The target was a contact-dependent growth inhibition system immunity protein from an unclassified Jatrophihabitans, or possibly one domain of it. Its site combined helices and loops and was largely acidic.

Target sequence: MKDFKALENLLAGYLHEDWRDEYESAWSAIRDFALSEPTHAPALGAEVHDLLERFSDEDDAVVAQFLTSDLGLGYAAEADGWGSYREWLLAVADQVDELLRGQPPEPPDRPRSGSAQV

Starting 74-residue minibinder: SRARRALFKAFRRLMHPIIYDEVDEETAYRLLAEIVDRIRREFGVSYEEYRRLRRRFFERLGEYFRRRRRRRRR

Predicted starting complex, target first:
Amino acid sequence: MKDFKALENLLAGYLHEDWRDEYESAWSAIRDFALSEPTHAPALGAEVHDLLERFSDEDDAVVAQFLTSDLGLGYAAEADGWGSYREWLLAVADQVDELLRGQPPEPPDRPRSGSAQV
Amino acid sequence: SRARRALFKAFRRLMHPIIYDEVDEETAYRLLAEIVDRIRREFGVSYEEYRRLRRRFFERLGEYFRRRRRRRRR
């Protein structure tokens, strides 16, 4: 609970500064993480909720800075039209949980709250 | 490029044991050097591309350890 290892693996490893060189969308990177990291992906949802609880009284800019400065995020959620990094993180957690529950993959062409793919 | 894609994939594989404290910092840098050298040999990239890739990924690894040190001091 005190660390965010699965989240850091996703952010620094998949959604890093050069993520567009590998992936067509943030969703593509998140899907690759969920399918490629079976040991760590199940922990992501709990880590997101723990992070958001830790920062529950902070401005979204503080969350964004923690994700970039401490966990290595290179993706810019506001460039895809997300209203906040909190909303983006919750969408990521939901997507990973859905992928892990549903054996058949679903096409990821529907944004969650906010505009995820711009 | 194929070399760039291969290096991204290899770097993700390296980051797993690093994040989970299975590999120390000295070993991580040695392994990254071996990965970059292997990718250069296998894909025959230009010297300019090799230099750019090497610098980029060593910077990323350095940034990871700097972030980890900051967290552990807090």
């Amino acid at each position: 609970m005190k660390d965010f290892k699965a989240l850091e693996n996703l952010l620094a490893g998949y959604l890093h500064e050069d993520w567009r060189d590998e992936y067509e969308s943030a969703w593509s990177a998140i899907r690759d993480f969920a399918l490629s990291e079976p040991t760590h992906a199940p922990a992501l949802g709990a880590e997101v909720h723990d992070l958001l609880e830790r920062f529950s009284d902070e401005d979204d800019a503080v969350v964004a800075q923690f994700l970039t400065s401490d966990l290595g995020l290179g993706y810019a959620a506001e460039a895809d039209g997300w209203g906040s990094y909190r909303e983006w993180l919750l969408a990521v957690a939901d997507q990973v949980d859905e992928l892990l529950r549903g054996q058949p993959p679903e096409p990821p062409d529907r944004p969650r709250s906010g505009s995820a793919q711009v | 490029s194929r070399a760039r894609r291969a290096l991204f994939k290899a770097f993700r594989r390296l980051m797993h044991p690093i994040i989970y404290d299975e590999v120390d910092e000295e070993t991580a840098y040695r392994l990254l050097a071996e990965i970059v050298d292997r990718i250069r040999r296998e894909f025959g990239v230009s010297y300019e591309e090799y230099r750019r890739l090497r610098r980029r990924f060593f910077e990323r690894l350095g940034e990871y350890f700097r972030r980890r040190r900051r967290r552990r001091r807090r």

All structures and binding outcomes were predictions, with no experimental measurements behind them. Each variant was made from, and compared with, the reference, meaning the best design up to that point.

## Variant 1: R12S, R70T, R74K

With R12S, R70T and R74K, the predicted grip on the target loosened greatly. No reliable complex could be modelled. Binder Arg12 had lain against target Gly13 and Tyr14 and formed salt bridges with Glu22 and Asp32, which short, neutral serine cannot make. That loss was a plausible cause, although binder Arg70 and Arg74 had also engaged the target, at Ser69 and Asp70.

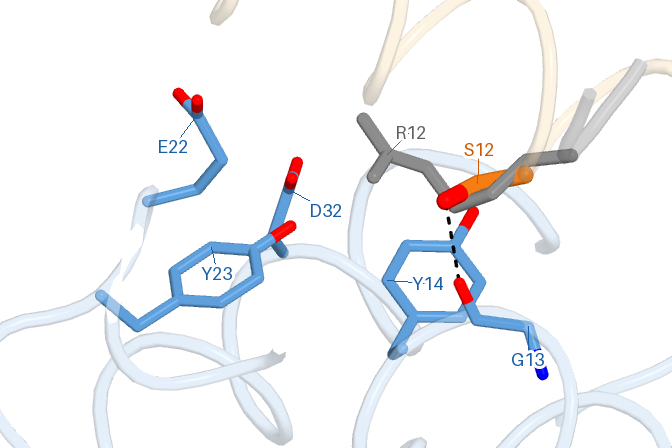
R12S is shown with the old side chain gray, the new one orange, and target Gly13, Tyr14, Glu22, Tyr23 and Asp32 blue. In every panel, a dashed line is a polar contact in that particular model; the text follows the consensus of the predictions, so the two can differ.

## Variant 2: I19Y, Y20Q, Y64K

In silico, I19Y, Y20Q and Y64K lowered affinity. Binder Ile19 and Tyr20, in helix 1, had both rested against target Lys5; neither replacement did, and Gln20 only grazed target His40. Binder His16 also lost its hydrogen bond to His40. A salt bridge from the new Lys64 to target Glu8 apparently did not compensate.

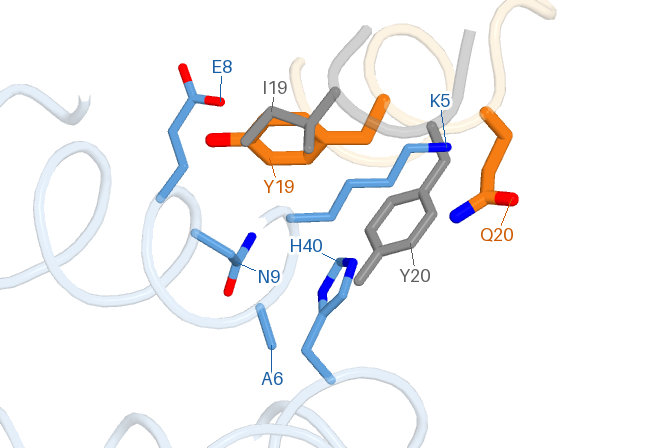
I19Y and Y20Q are shown with target Lys5, Asn9 and His40.

## Variant 3: R68H

For R68H, the computed call was no real difference. Neither residue at this helix 3 position held a lasting target contact. Polar contacts appeared elsewhere without evident benefit, and the starting design remained the reference.

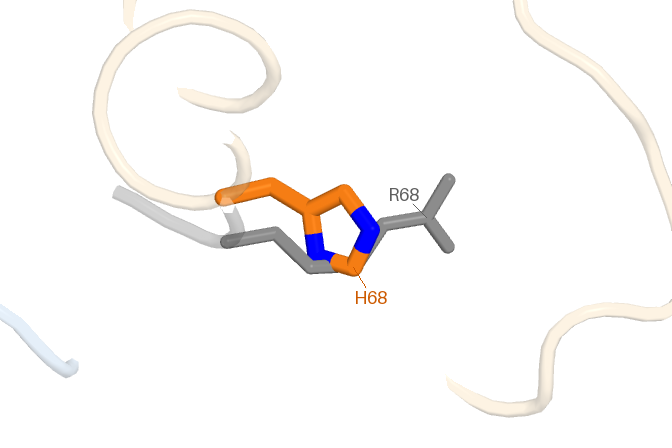
R68H is shown with no target residue near enough to draw.

## Variant 4: Y20R

Introduced into the reference, Y20R roughly preserved predicted binding and was not kept. Arginine exchanged the ring's packing against target Lys5 and His40 for a hydrogen bond to His40, perhaps an even trade.

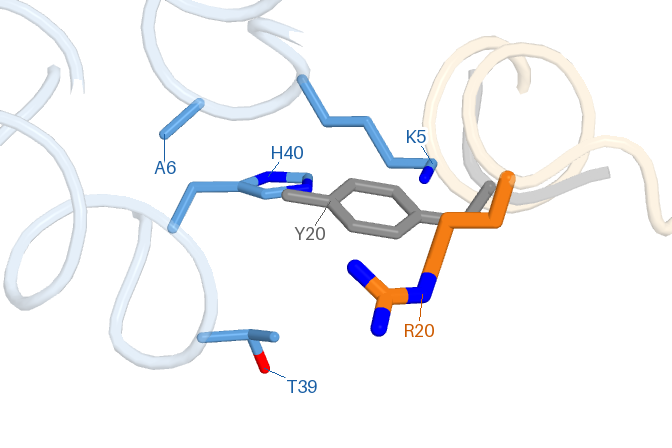
Y20R is shown with target Lys5, Thr39 and His40.

## Variant 5: R71L, R72H

When R71L and R72H were made, modelled binding went up. In helix 3, binder Arg71 had paired with target Glu8 and hydrogen-bonded to the Asp70 backbone. Leucine gave up both bonds but stayed against Asp70 and reached target Phe66, a suitable partner for a nonpolar side chain. Binder Met15 also settled against target Ala12 and Gly13, and binder Arg70 paired with Asp70. Position 72 had no stable contact before or after, so leucine was the likelier contributor, though untested alone. Both changes were carried forward.

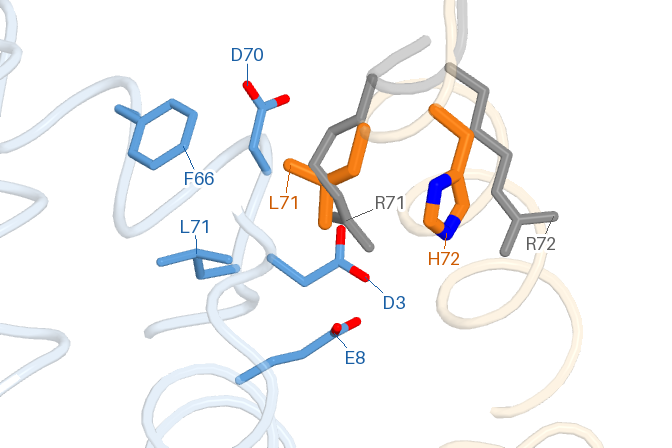
R71L and R72H are shown with target Glu8, Phe66 and Asp70.

## Variant 6: Y20F

Y20F severely compromised predicted affinity. The ring still lay against target Lys5 and His40 but, without its hydroxyl, no longer hydrogen-bonded to His40. Binder Met15 also left target Ala12 and Gly13. In this background, those losses seemed to go uncompensated.

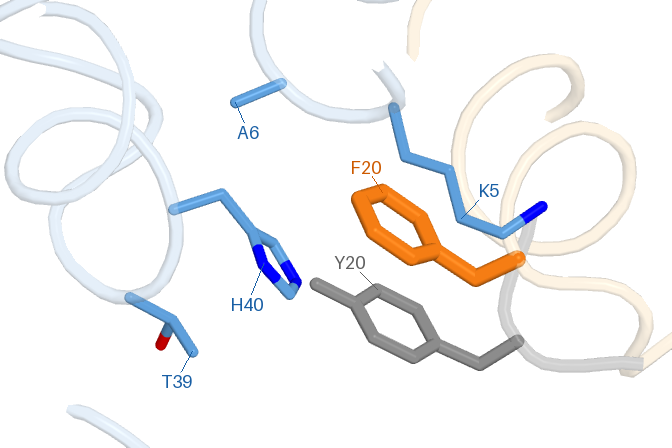
Y20F is shown with target Lys5, Thr39 and His40.

## Variant 7: F8D

The modelled grip of the F8D variant loosened sharply, and its placement on the target was uncertain. Binder Phe8, in helix 1, had packed against target His16, Asp18, Asp21 and Glu22. Aspartate removed that broad ring and was probably repelled by the three acids.

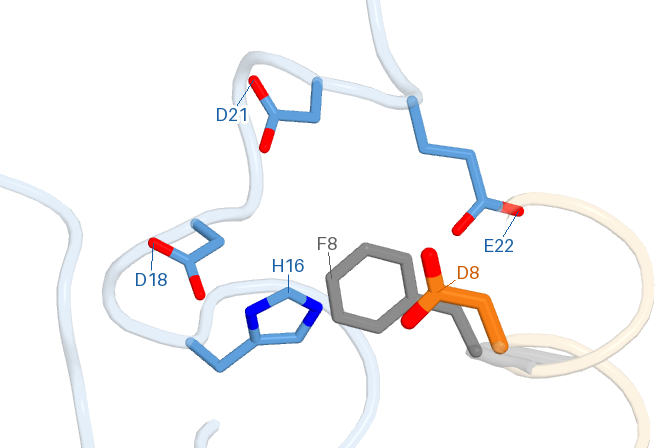
F8D is shown with target His16, Asp18, Asp21 and Glu22.

## Variant 8: I19K, Y20N

In silico, I19K with Y20N greatly lowered affinity. Binder Lys19 paired with target Glu8 but abandoned isoleucine's packing against Lys5 and Asn9, while Asn20 kept none of tyrosine's contacts. Binder Met15 and His16 lost packing too, suggesting that added charge pairing could not replace a close fit here.

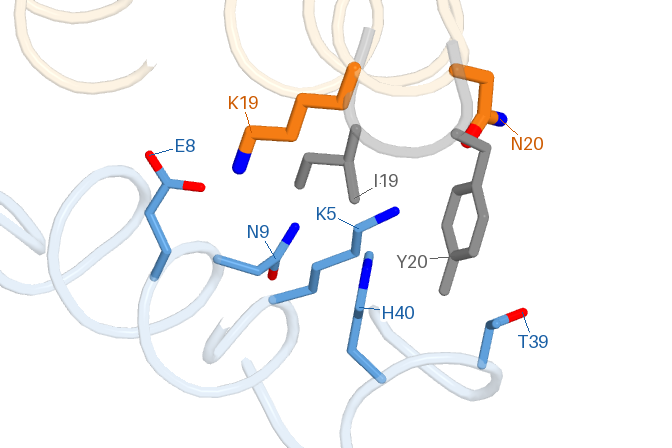
I19K and Y20N are shown with target Lys5, Glu8, Asn9 and His40.

## Variant 9: R4K

For R4K, the computed call was better. Near the start of helix 1, arginine had bridged to target Asp18 and Asp21, whereas lysine paired with Asp21 alone and packed against it. The charge still suited this acidic patch, but the contacts did not clearly explain the gain. This variant became the reference.

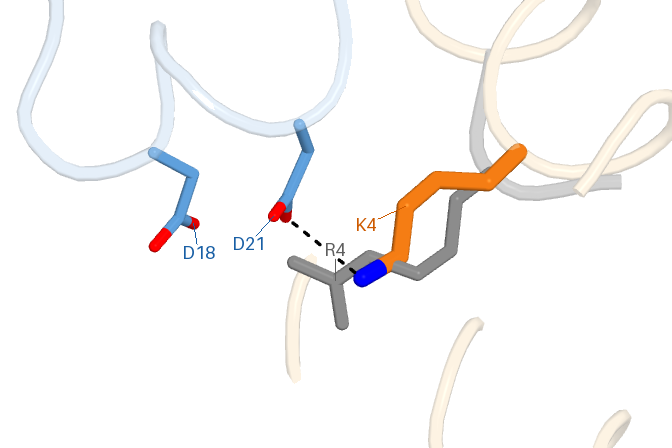
R4K is shown with target Asp18 and Asp21.

## Variant 10: Y20F, Y64F, R68H

Built into the reference, Y20F, Y64F and R68H greatly tightened predicted binding, and all three were retained. Binder Phe20 lost the hydrogen bond to target His40 but packed against Thr39 as well as Lys5 and His40. Binder Phe64 kept tyrosine's contacts with target Glu8 and Ala12, and binder His68 replaced a salt bridge to Glu8 with a hydrogen bond and packing. Binder His16, Ile19 and Leu71 gained packing against target Thr39, His40 and Glu8, respectively.

Alone in earlier references, Y20F had been very damaging and R68H neutral. The gain therefore seemed to depend on the combination or its background, perhaps through a closer overall fit.

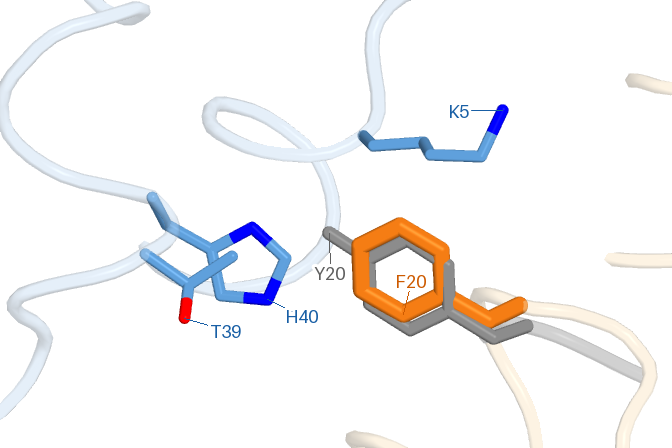
Y20F is shown with target Lys5, Thr39 and His40.

## Variant 11: F11V, P17A, R41V

When F11V, P17A and R41V were made, modelled binding stayed about level. None of these positions in helices 1 and 2 consistently touched the target. Contacts gained and lost elsewhere apparently balanced, and the changes were not kept.

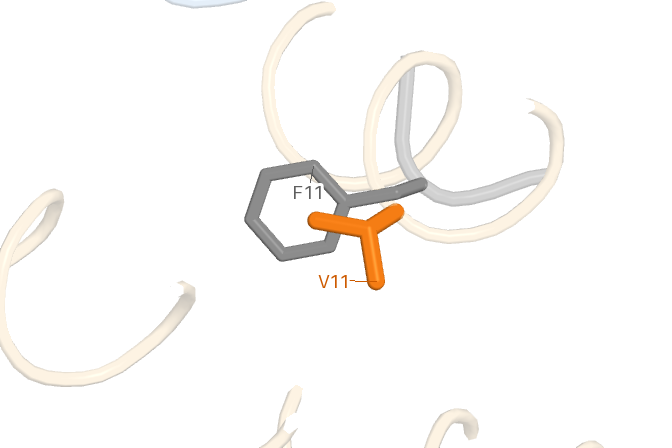
F11V is shown with no target residue near enough to draw.

## Variant 12: R12I, H68Y

R12I with H68Y badly compromised predicted affinity, leaving no dependable binding geometry. Isoleucine could not reproduce binder Arg12's salt bridges to target Glu22 and Asp32 or its hydrogen bond to the Gly13 backbone. As in variant 1, losing Arg12 was a likely cause, but bulkier tyrosine at position 68 may also have fitted poorly against target Glu8.

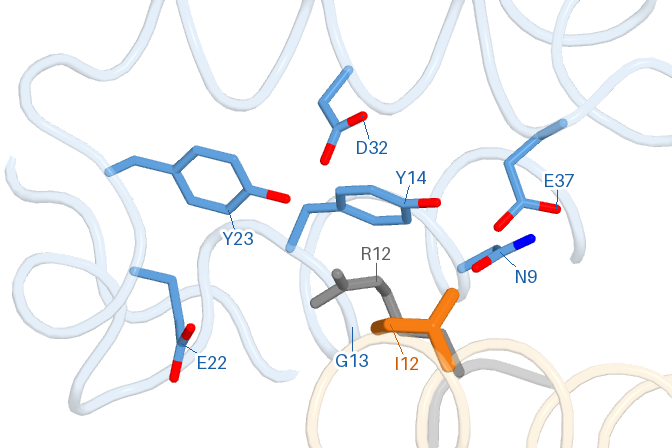
R12I is shown with target Gly13, Tyr14, Glu22 and Asp32.

## Variant 13: A10L, M15L

With A10L and M15L, the predicted grip neither tightened nor loosened appreciably, and the reference stood. Binder position 10 stayed out of steady contact. Binder Met15 had packed against target Asn9, Ala12 and Gly13, whereas leucine only brushed the last two. New packing by binder His16 and Ile19 may have offset this.

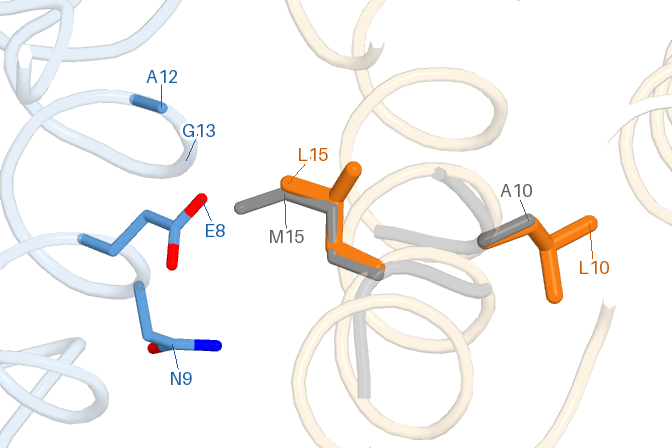
M15L and A10L are shown with target Asn9, Ala12 and Gly13.

## Variant 14: A33G, E63D

In silico, A33G and E63D left affinity essentially unaltered and were not adopted. Binder position 33, in helix 2, had no lasting target contact. Shortening binder Glu63 ended its close approach to the similarly charged target Glu17, so the result suggested that this repulsion cost little.

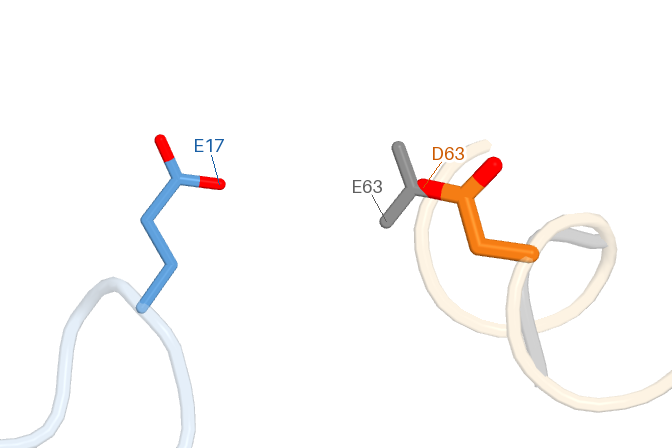
E63D is shown with target Glu17.

## Variant 15: M15L, R66E

For M15L with R66E, the computed call was no real difference, and neither was kept. Binder Leu15 again only skimmed target Ala12 and Gly13, while binder Ile19 gained packing against target Glu8. The charge reversal at position 66 was probably tolerated because neither side chain steadily engaged the target.

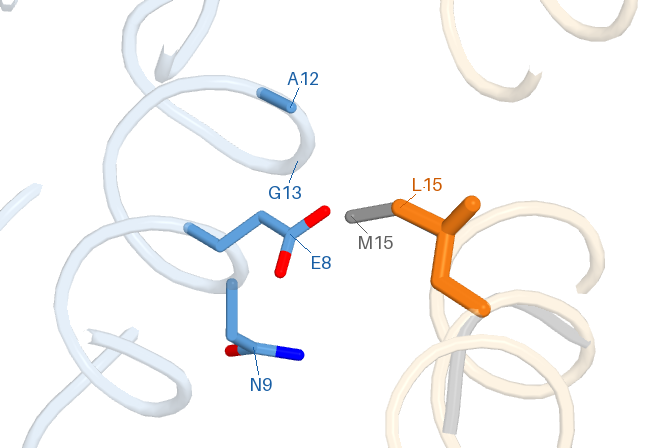
M15L is shown with target Glu8, Asn9, Ala12 and Gly13.

## Variant 16: R5M, R40K, V45A

Introduced into the reference, R5M, R40K and V45A greatly loosened predicted binding, and no convincing complex emerged. Binder Arg5 had lain against target Glu22 and hydrogen-bonded to its backbone, a bond the methionine side chain cannot donate. Binder Arg40 and Val45 had lacked stable target contacts, making R5M the likeliest cause, although effects on the binder's fold remained possible.

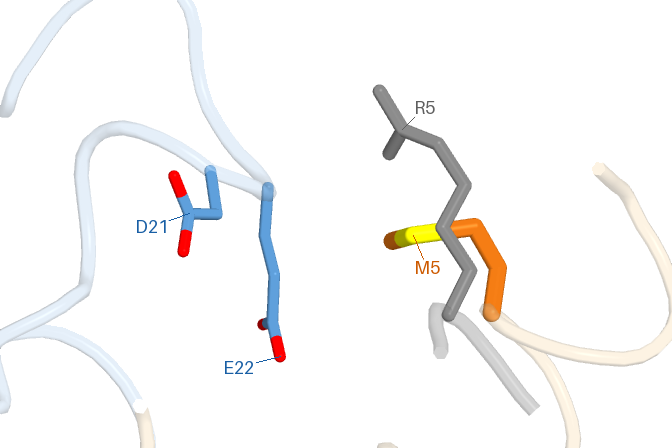
R5M is shown with target Asp21 and Glu22.

## Final design and target preferences

The best design was variant 10, which carried R4K, Y20F, Y64F, R68H, R71L and R72H and was predicted to bind far better than the start.

Final sequence: SRAKRALFKAFRRLMHPIIFDEVDEETAYRLLAEIVDRIRREFGVSYEEYRRLRRRFFERLGEFFRRHRRLHRR

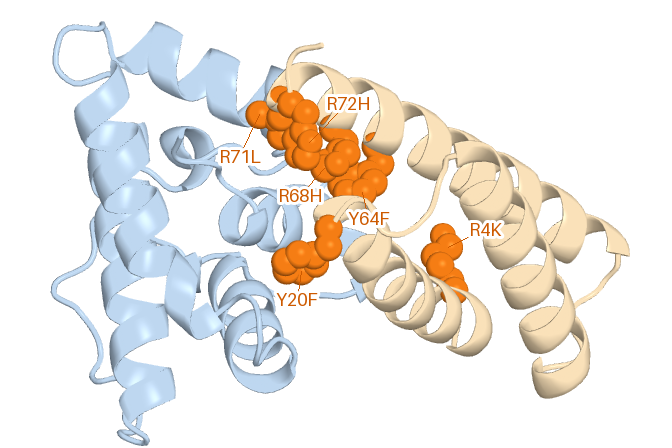
The final complex is shown with the target pale blue, the binder pale orange, and side chains differing from the start as orange spheres.

The predictions favored an interface carried by binder helices 1 and 3. In helix 1, they favored positive Lys4, Arg5 and Arg12 around aromatic Phe8, facing target Asp21, Glu22 and Asp32, and nonpolar Ile19 and Phe20 against target Lys5 and His40. Position 15 accepted methionine or leucine. In helix 3, they favored Phe64, His68 and Leu71 around target Glu8, with the leucine reaching Phe66. Binder Arg56, Arg60 and Arg67 also met acidic patches but were never varied.

The predictions argued against an acid at position 8 and, on evidence from combined changes only, against removing Arg5 or Arg12 or placing smaller polar residues at position 20. Phe20 was favored only alongside Phe64 and His68 in the Lys4 background, so those residues are best treated as a set.